# A Nanobody Interface on the ATP Synthase Epsilon Chain

A glutamate projecting from a helix marked the site where the framework and CDR2 of a nanobody met their target, the ATP synthase epsilon chain from Verrucomicrobiota.

Target sequence: MPLSLEIITPEGVAWSGKDIDSVVMPARDGEIEILPGHIPLITMLNAGRIGIKKGADEEDLAIDKGYARCMGDVVSVLTEAAIEVENIDYAAAEDAKNEALKAIEQAKLNRNLDEIEIERLEAIARFSIAQLLAKGKK

Starting nanobody: QVQLQESGGGLVQAGGSLRLSCAASGSISSDDAMTWYRQAPGKQREWVATMIGRRIASYASSVEGRFTLSRDNAKNTVYLQMNSLKPEDTAVYYCNLQTRIRNYWGQGTQVTVSS

The predicted pose of the binder on its target:
């Protein structure tokens, strides 16, 4: 049976689909490809690219850290953030990265943000970098 | 799904002030980046200012000290207060929202500063 995939973030479902031929994911120890009939799997994911093949169509997303569960040809991805590559604006992602990194540097110099705020900025920078790499891919 | 609507543009004399609003139809997270861009005819889109969360704001050097970002979370709205306006500030101003799952643009609002 073909795969089904759902990519879920705290803000909602970022991607959902059926009749999927394969899913490529940035697992902790390297990129993995899930095909129909794959054994049950739970793995941590790094920030990076998910690739989806469905017939002649190929789709890519940038994701933040998370984990994946594969069971019975159902793949579930839970991640802090996910965006389809076609929806990435490269310049806007680059600006978001730069401003988050600047704010982190300023906060460390002036000590004007608490650790929770710094962690939010680091997450924005990390996910922005994942978007730039996925969109600019080579 | 979020829709963005800019408002508050118009014609103003040099030295005057305007306040732009960018209202979102859905909730804006503290992790979202809201950015104002501007584009004059025949020019490339120019970064103006970015707000991350409620308190973190940064500005292009050309507007620093004159423009101020603020946010009303109850209204899901980010404001750009523009003071001491100059003719070179004339442009269409766009807001952009970078969320965890989507990049959104508004349609823009015209700002014209006459000498």

That glutamate was target E99, with both chains numbered sequentially and no antibody scheme applied. The binder's framework also met target D89 and D95, CDR2 reached target E117 and L121, and CDR3 lay against the segments around target E11 and A82. All structures and binding outcomes were computed, and none was measured.

## CDR2 at the E99 helix

The first mutation was S to R at position 58, where the serine had hydrogen-bonded to target E99. The mutant was predicted to be a far better binder than the starting design and became the running best. The arginine formed a salt bridge with E99 and lay against both it and target K102, suggesting that a long, positive side chain suited this exposed acid.

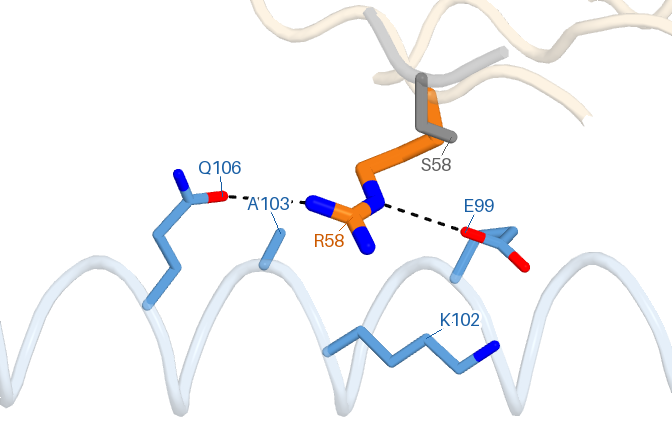
S to R at position 58, with the old side chain in gray, the new one in orange, and target E99, K102, A103 and Q106 in blue. Throughout, dashed lines are the polar contacts of just the one model drawn; the text goes by what most predictions agree on, which may be fewer bonds.

## CDR3 and the surface from E11 to A92

R to E at position 100 replaced an arginine that rested on target E11 and A81 and shared a backbone hydrogen bond with target A82. Predicted affinity was far lower than that of the running best. The complex could not be modelled reliably, but repulsion from target E11 and E80 was a plausible cause.

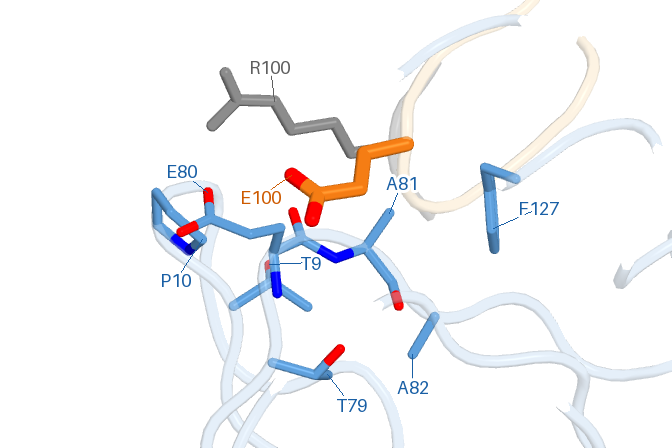
R to E at position 100, overlaid on the earlier pose beside target P10, E80, A81 and A82.

N to D at position 96 altered a residue that only grazed target A92. In the prediction, this mutant was a far worse binder than the running best. No dependable pose emerged, and so slight a contact explained little, although an added negative charge may have been unwelcome on this acidic surface.

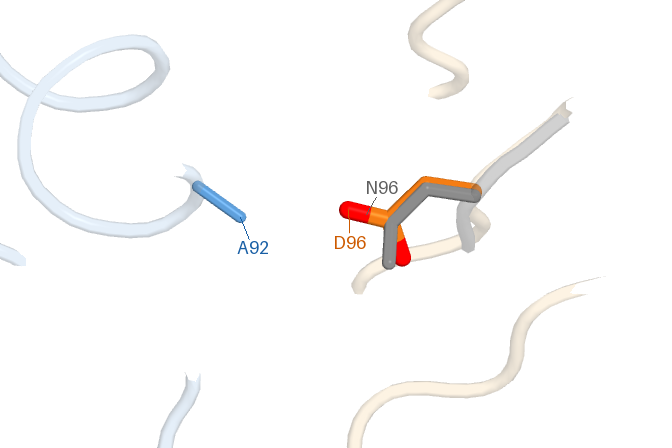
N to D at position 96, overlaid on the earlier pose beside target A92.

N to S at position 103 shortened a side chain that brushed target I83, N87 and D89. Once it was introduced, the modelled interaction weakened sharply. The serine made similarly faint contacts, but binder Q98 lost its hydrogen bond to the backbone of target A92, and binder R100 no longer rested on target E11. The cost may therefore have come from a shift in the loop.

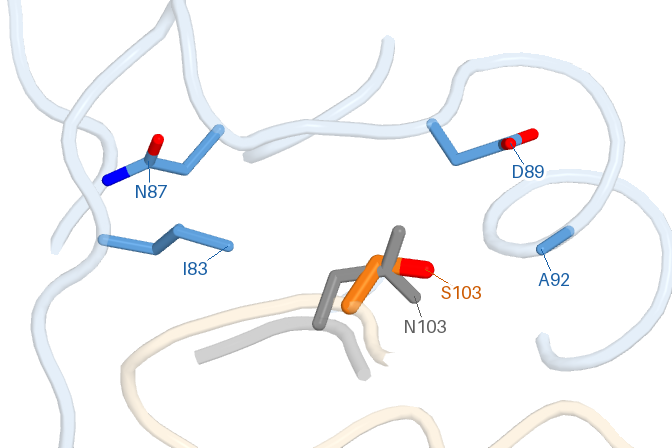
N to S at position 103, with target I83, N87, D89 and A92.

## CDR1 and CDR2 at the E117 helix

S to H at position 30 replaced a CDR1 serine that hydrogen-bonded to target R120. The mutant was expected to bind about as well as the running best and was not retained. The histidine made no consistent contact, so that hydrogen bond appeared dispensable.

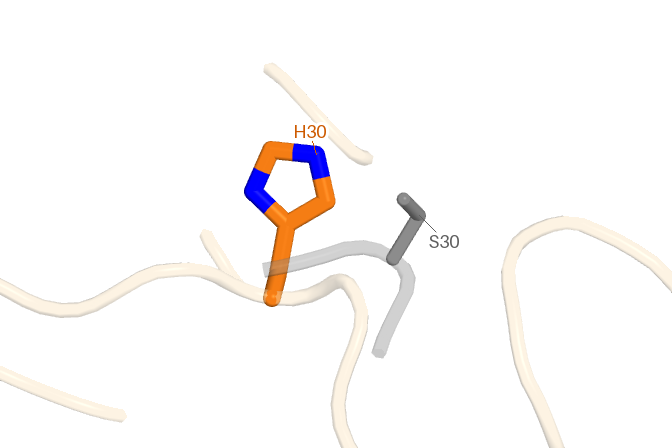
S to H at position 30, with the earlier binder overlaid on the new pose and no target residue near enough to draw.

R to E at position 55 reversed the charge of a residue salt-bridged to target E117. The result was predicted to be a much poorer binder, and the arginine stayed. No trustworthy pose was obtained, but a glutamate near target E117 and D114 would presumably have turned attraction into repulsion.

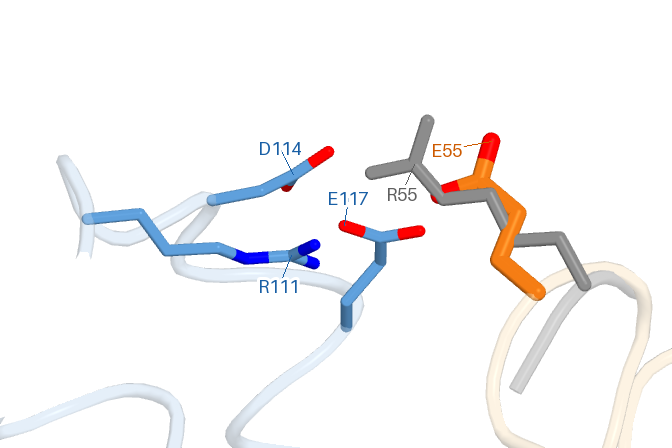
R to E at position 55, overlaid on the earlier pose beside target R111, D114 and E117.

## CDR3 at T9 and I83

The next mutant combined I to T at position 101 with N to Y at position 103. The isoleucine had leaned on target T9, while the asparagine had skimmed target I83, N87 and D89. Computed affinity was higher, and both mutations joined R58 in the running best.

Binder T101 kept the contact with target T9 and added a hydrogen bond to target E11. Binder Y103 lay against target I83 and A92 and hydrogen-bonded to target Q131, although binder Q98 lost its hold on A92. Each new side chain offered both packing surface and a hydroxyl, and neither could be credited alone.

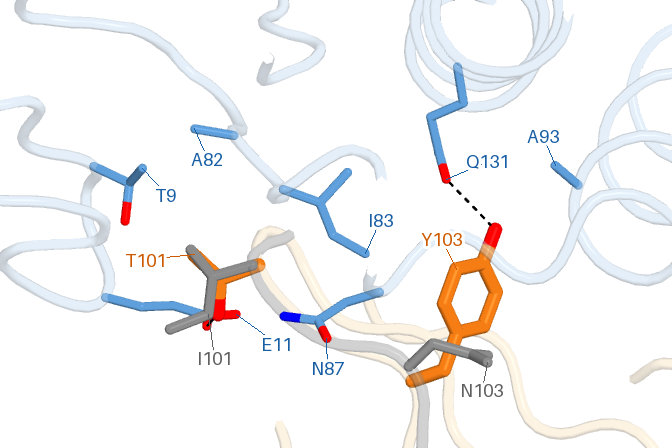
I to T at position 101 and N to Y at position 103, with target T9, E11, I83 and Q131.

## CDR2 across the helices

R to W at position 58 replaced the arginine that now paired with target E99, lay along target K102 and A103, and hydrogen-bonded to target Q106. The mutant was modelled as a far worse binder than the running best. Tryptophan covered target E99, A103 and L121 but made neither polar interaction, and binder I52 lost contact with L121. Aromatic bulk apparently could not substitute for the charge pair.

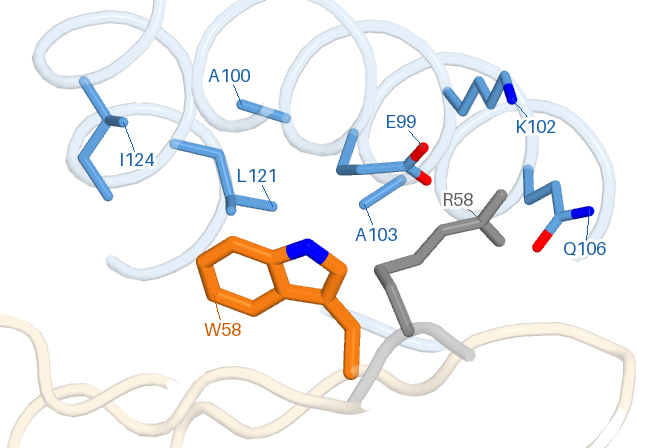
R to W at position 58, with target E99, K102, A103, Q106 and L121.

I to T at position 56 changed a residue that nestled against target L113 and L121. With this mutation the predicted interaction strengthened, and it was carried forward. The threonine hydrogen-bonded to target E117 through both side chain and backbone, and the backbone of binder R54 engaged the same glutamate. Satisfying that carboxylate seemed to be worth more than the hydrophobic contacts surrendered.

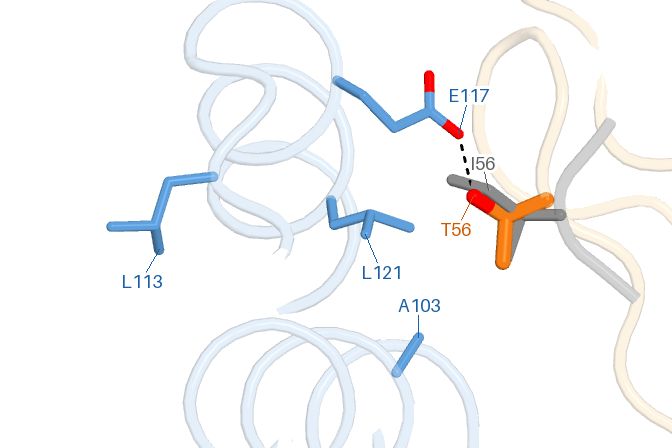
I to T at position 56, with target A103, L113, E117 and L121.

## The joint footprint of the CDR loops

R to S at position 58 was paired with T to F at position 101. The arginine had bridged to target E99, and the threonine had touched target T9 and hydrogen-bonded to target E11. This mutant was expected to bind far less tightly than the running best. It yielded no reliable pose, and the loss of either polar interaction, or both, could have been responsible.

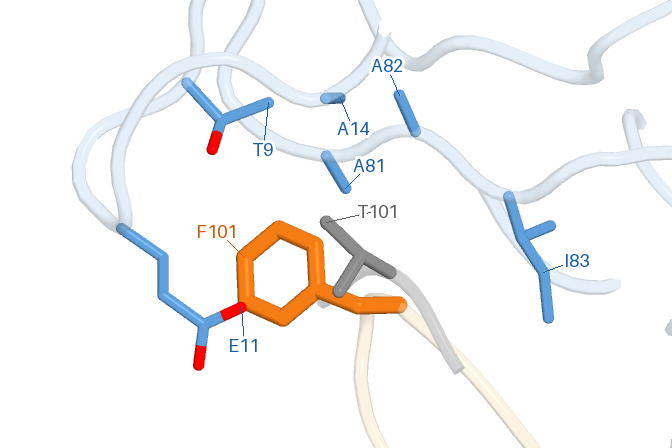
T to F at position 101, with target T9, E11, A14 and I83.

Another mutant combined R to Y at position 58, R to E at position 100 and R to N at position 102. Binder R58 had paired with target E99, R100 now formed a salt bridge with target E80, and R102 scarcely reached target I83. The prediction was a far worse binder, with no settled pose. Removing so much positive charge opposite an acidic site was a likely cause, and the mutation at position 100 had already been damaging alone.

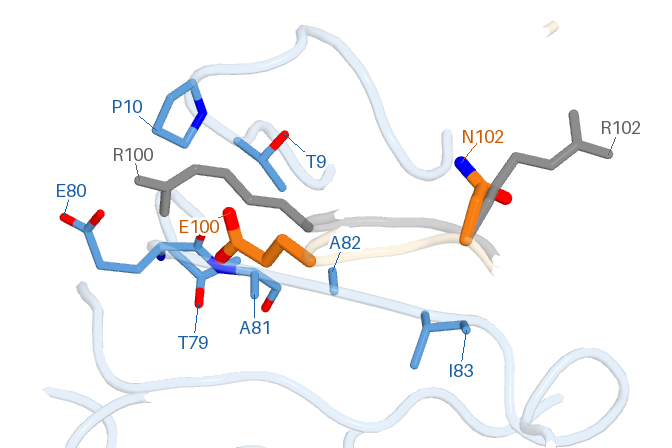
R to E at position 100 and R to N at position 102, overlaid on the earlier pose beside target P10, E80, A82 and I83.

G to Y at position 53 placed a ring where glycine had lightly touched target E117, R120, L121 and I124. Predicted affinity fell far below that of the running best. The tyrosine lay against E117 and R120, but binder I52 lost contact with target A96, A100 and I124. The ring may have propped the loop away from this nonpolar patch.

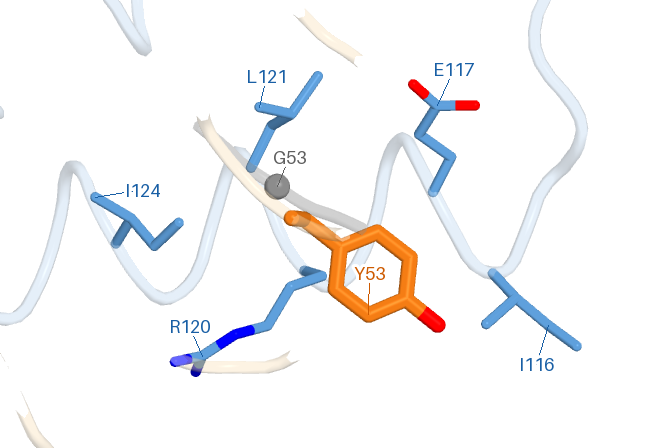
G to Y at position 53, with target E117, R120, L121 and I124.

R to F at position 100 replaced a residue that lay across target P10, E11 and A81, bridged to target E80 and hydrogen-bonded to its backbone. The computation made this a much weaker binder than the running best, and gave no dependable pose. Since glutamate had also fared badly here, the position probably needed arginine's charge and hydrogen-bond donors as well as its size.

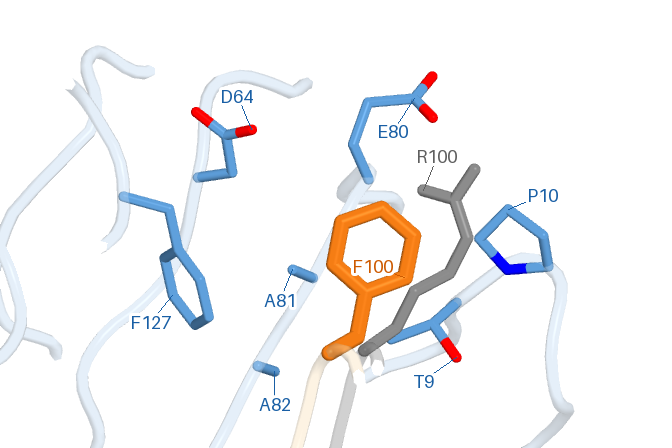
R to F at position 100, overlaid on the earlier pose beside target P10, D64, E80, A81 and F127.

I to W at position 52, G to N at position 53 and T to L at position 101 were introduced together. Binder I52 had contacted target A96, E99, A100, L121 and I124, G53 had skimmed the target's E117 helix, and T101 had hydrogen-bonded to target E11. With these mutations the modelled interaction weakened, and none was kept.

The tryptophan covered much the same patch, the asparagine hardly reached E117, and the leucine touched target T9, E11 and A14 without a hydrogen bond. Binder R54 and R55 lost their backbone bonds to E117, and R55 its salt bridge to target D114. Lost polar contacts were a plausible explanation, though no single mutation could be blamed.

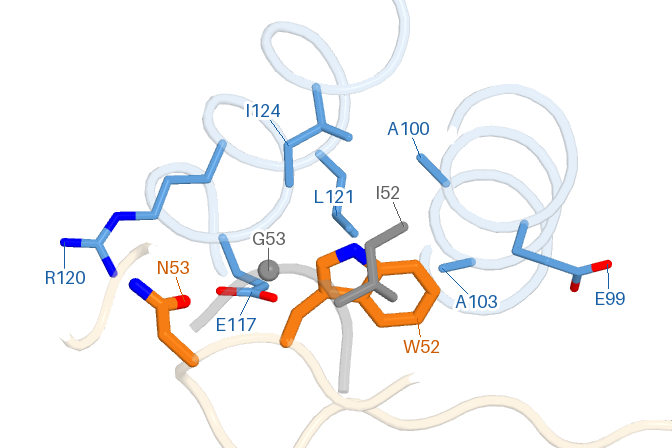
I to W at position 52 and G to N at position 53, with target E99, A100, E117, L121 and I124.

A to V at position 33 was combined with I to L at position 52 and G to T at position 53. The alanine had made no lasting contact, the isoleucine had occupied the patch around target A100, L121 and I124, and the glycine had grazed the E117 helix. The mutant was expected to bind more tightly than the running best, and replaced it.

Binder V33 reached target I124, L52 retained most of the patch, and T53 hydrogen-bonded to target E117. Modest increases in bulk may have filled the interface well enough to offset lost backbone hydrogen bonds to target E117 and R120, but the individual contributions were not separated.

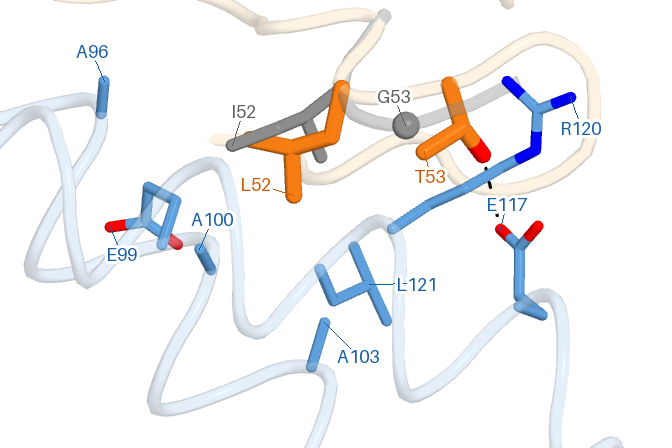
I to L at position 52 and G to T at position 53, with target E99, A100, E117 and L121.

## The whole interface

This last mutant was the best overall and was predicted to bind far better than the starting design. It carried V33, L52, T53, T56, R58, T101 and Y103, and its interface was modelled with confidence.

Final nanobody: QVQLQESGGGLVQAGGSLRLSCAASGSISSDDVMTWYRQAPGKQREWVATMLTRRTARYASSVEGRFTLSRDNAKNTVYLQMNSLKPEDTAVYYCNLQTRTRYYWGQGTQVTVSS

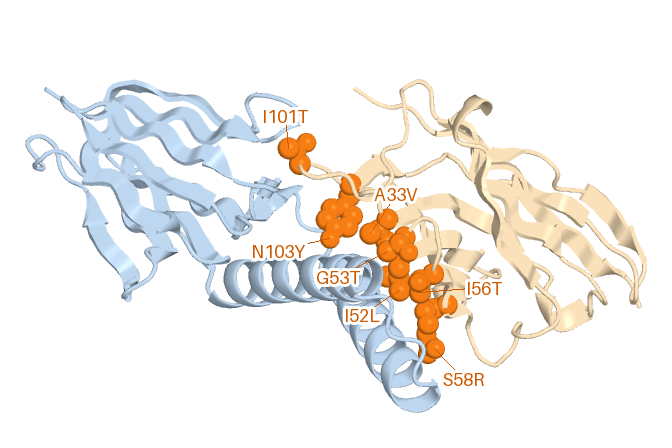
The final complex, with the target in pale blue, the binder in pale orange and side chains that differ from the start as orange spheres.

The predictions favored a binder that met the target's acids with positive charge and hydrogen-bond donors. Arginines at binder positions 55, 58 and 100 paired with target D114, E99 and E80, respectively. Threonines at 53 and 56 engaged target E117, and another at 101 engaged target E11. Medium-sized aliphatic residues at 33 and 52 covered the patch around target I124, while tyrosine at 103 reached from target I83 to Q131. The gains involving 33, 52, 53, 101 and 103 came only in combinations, and the framework contacts of binder Y37, R45, W47 and W105 were never varied.

The predictions disfavored acidic residues at binder positions 55, 96 and 100, aromatic rings at 53, 58 and 100, and serine at 58 or 103.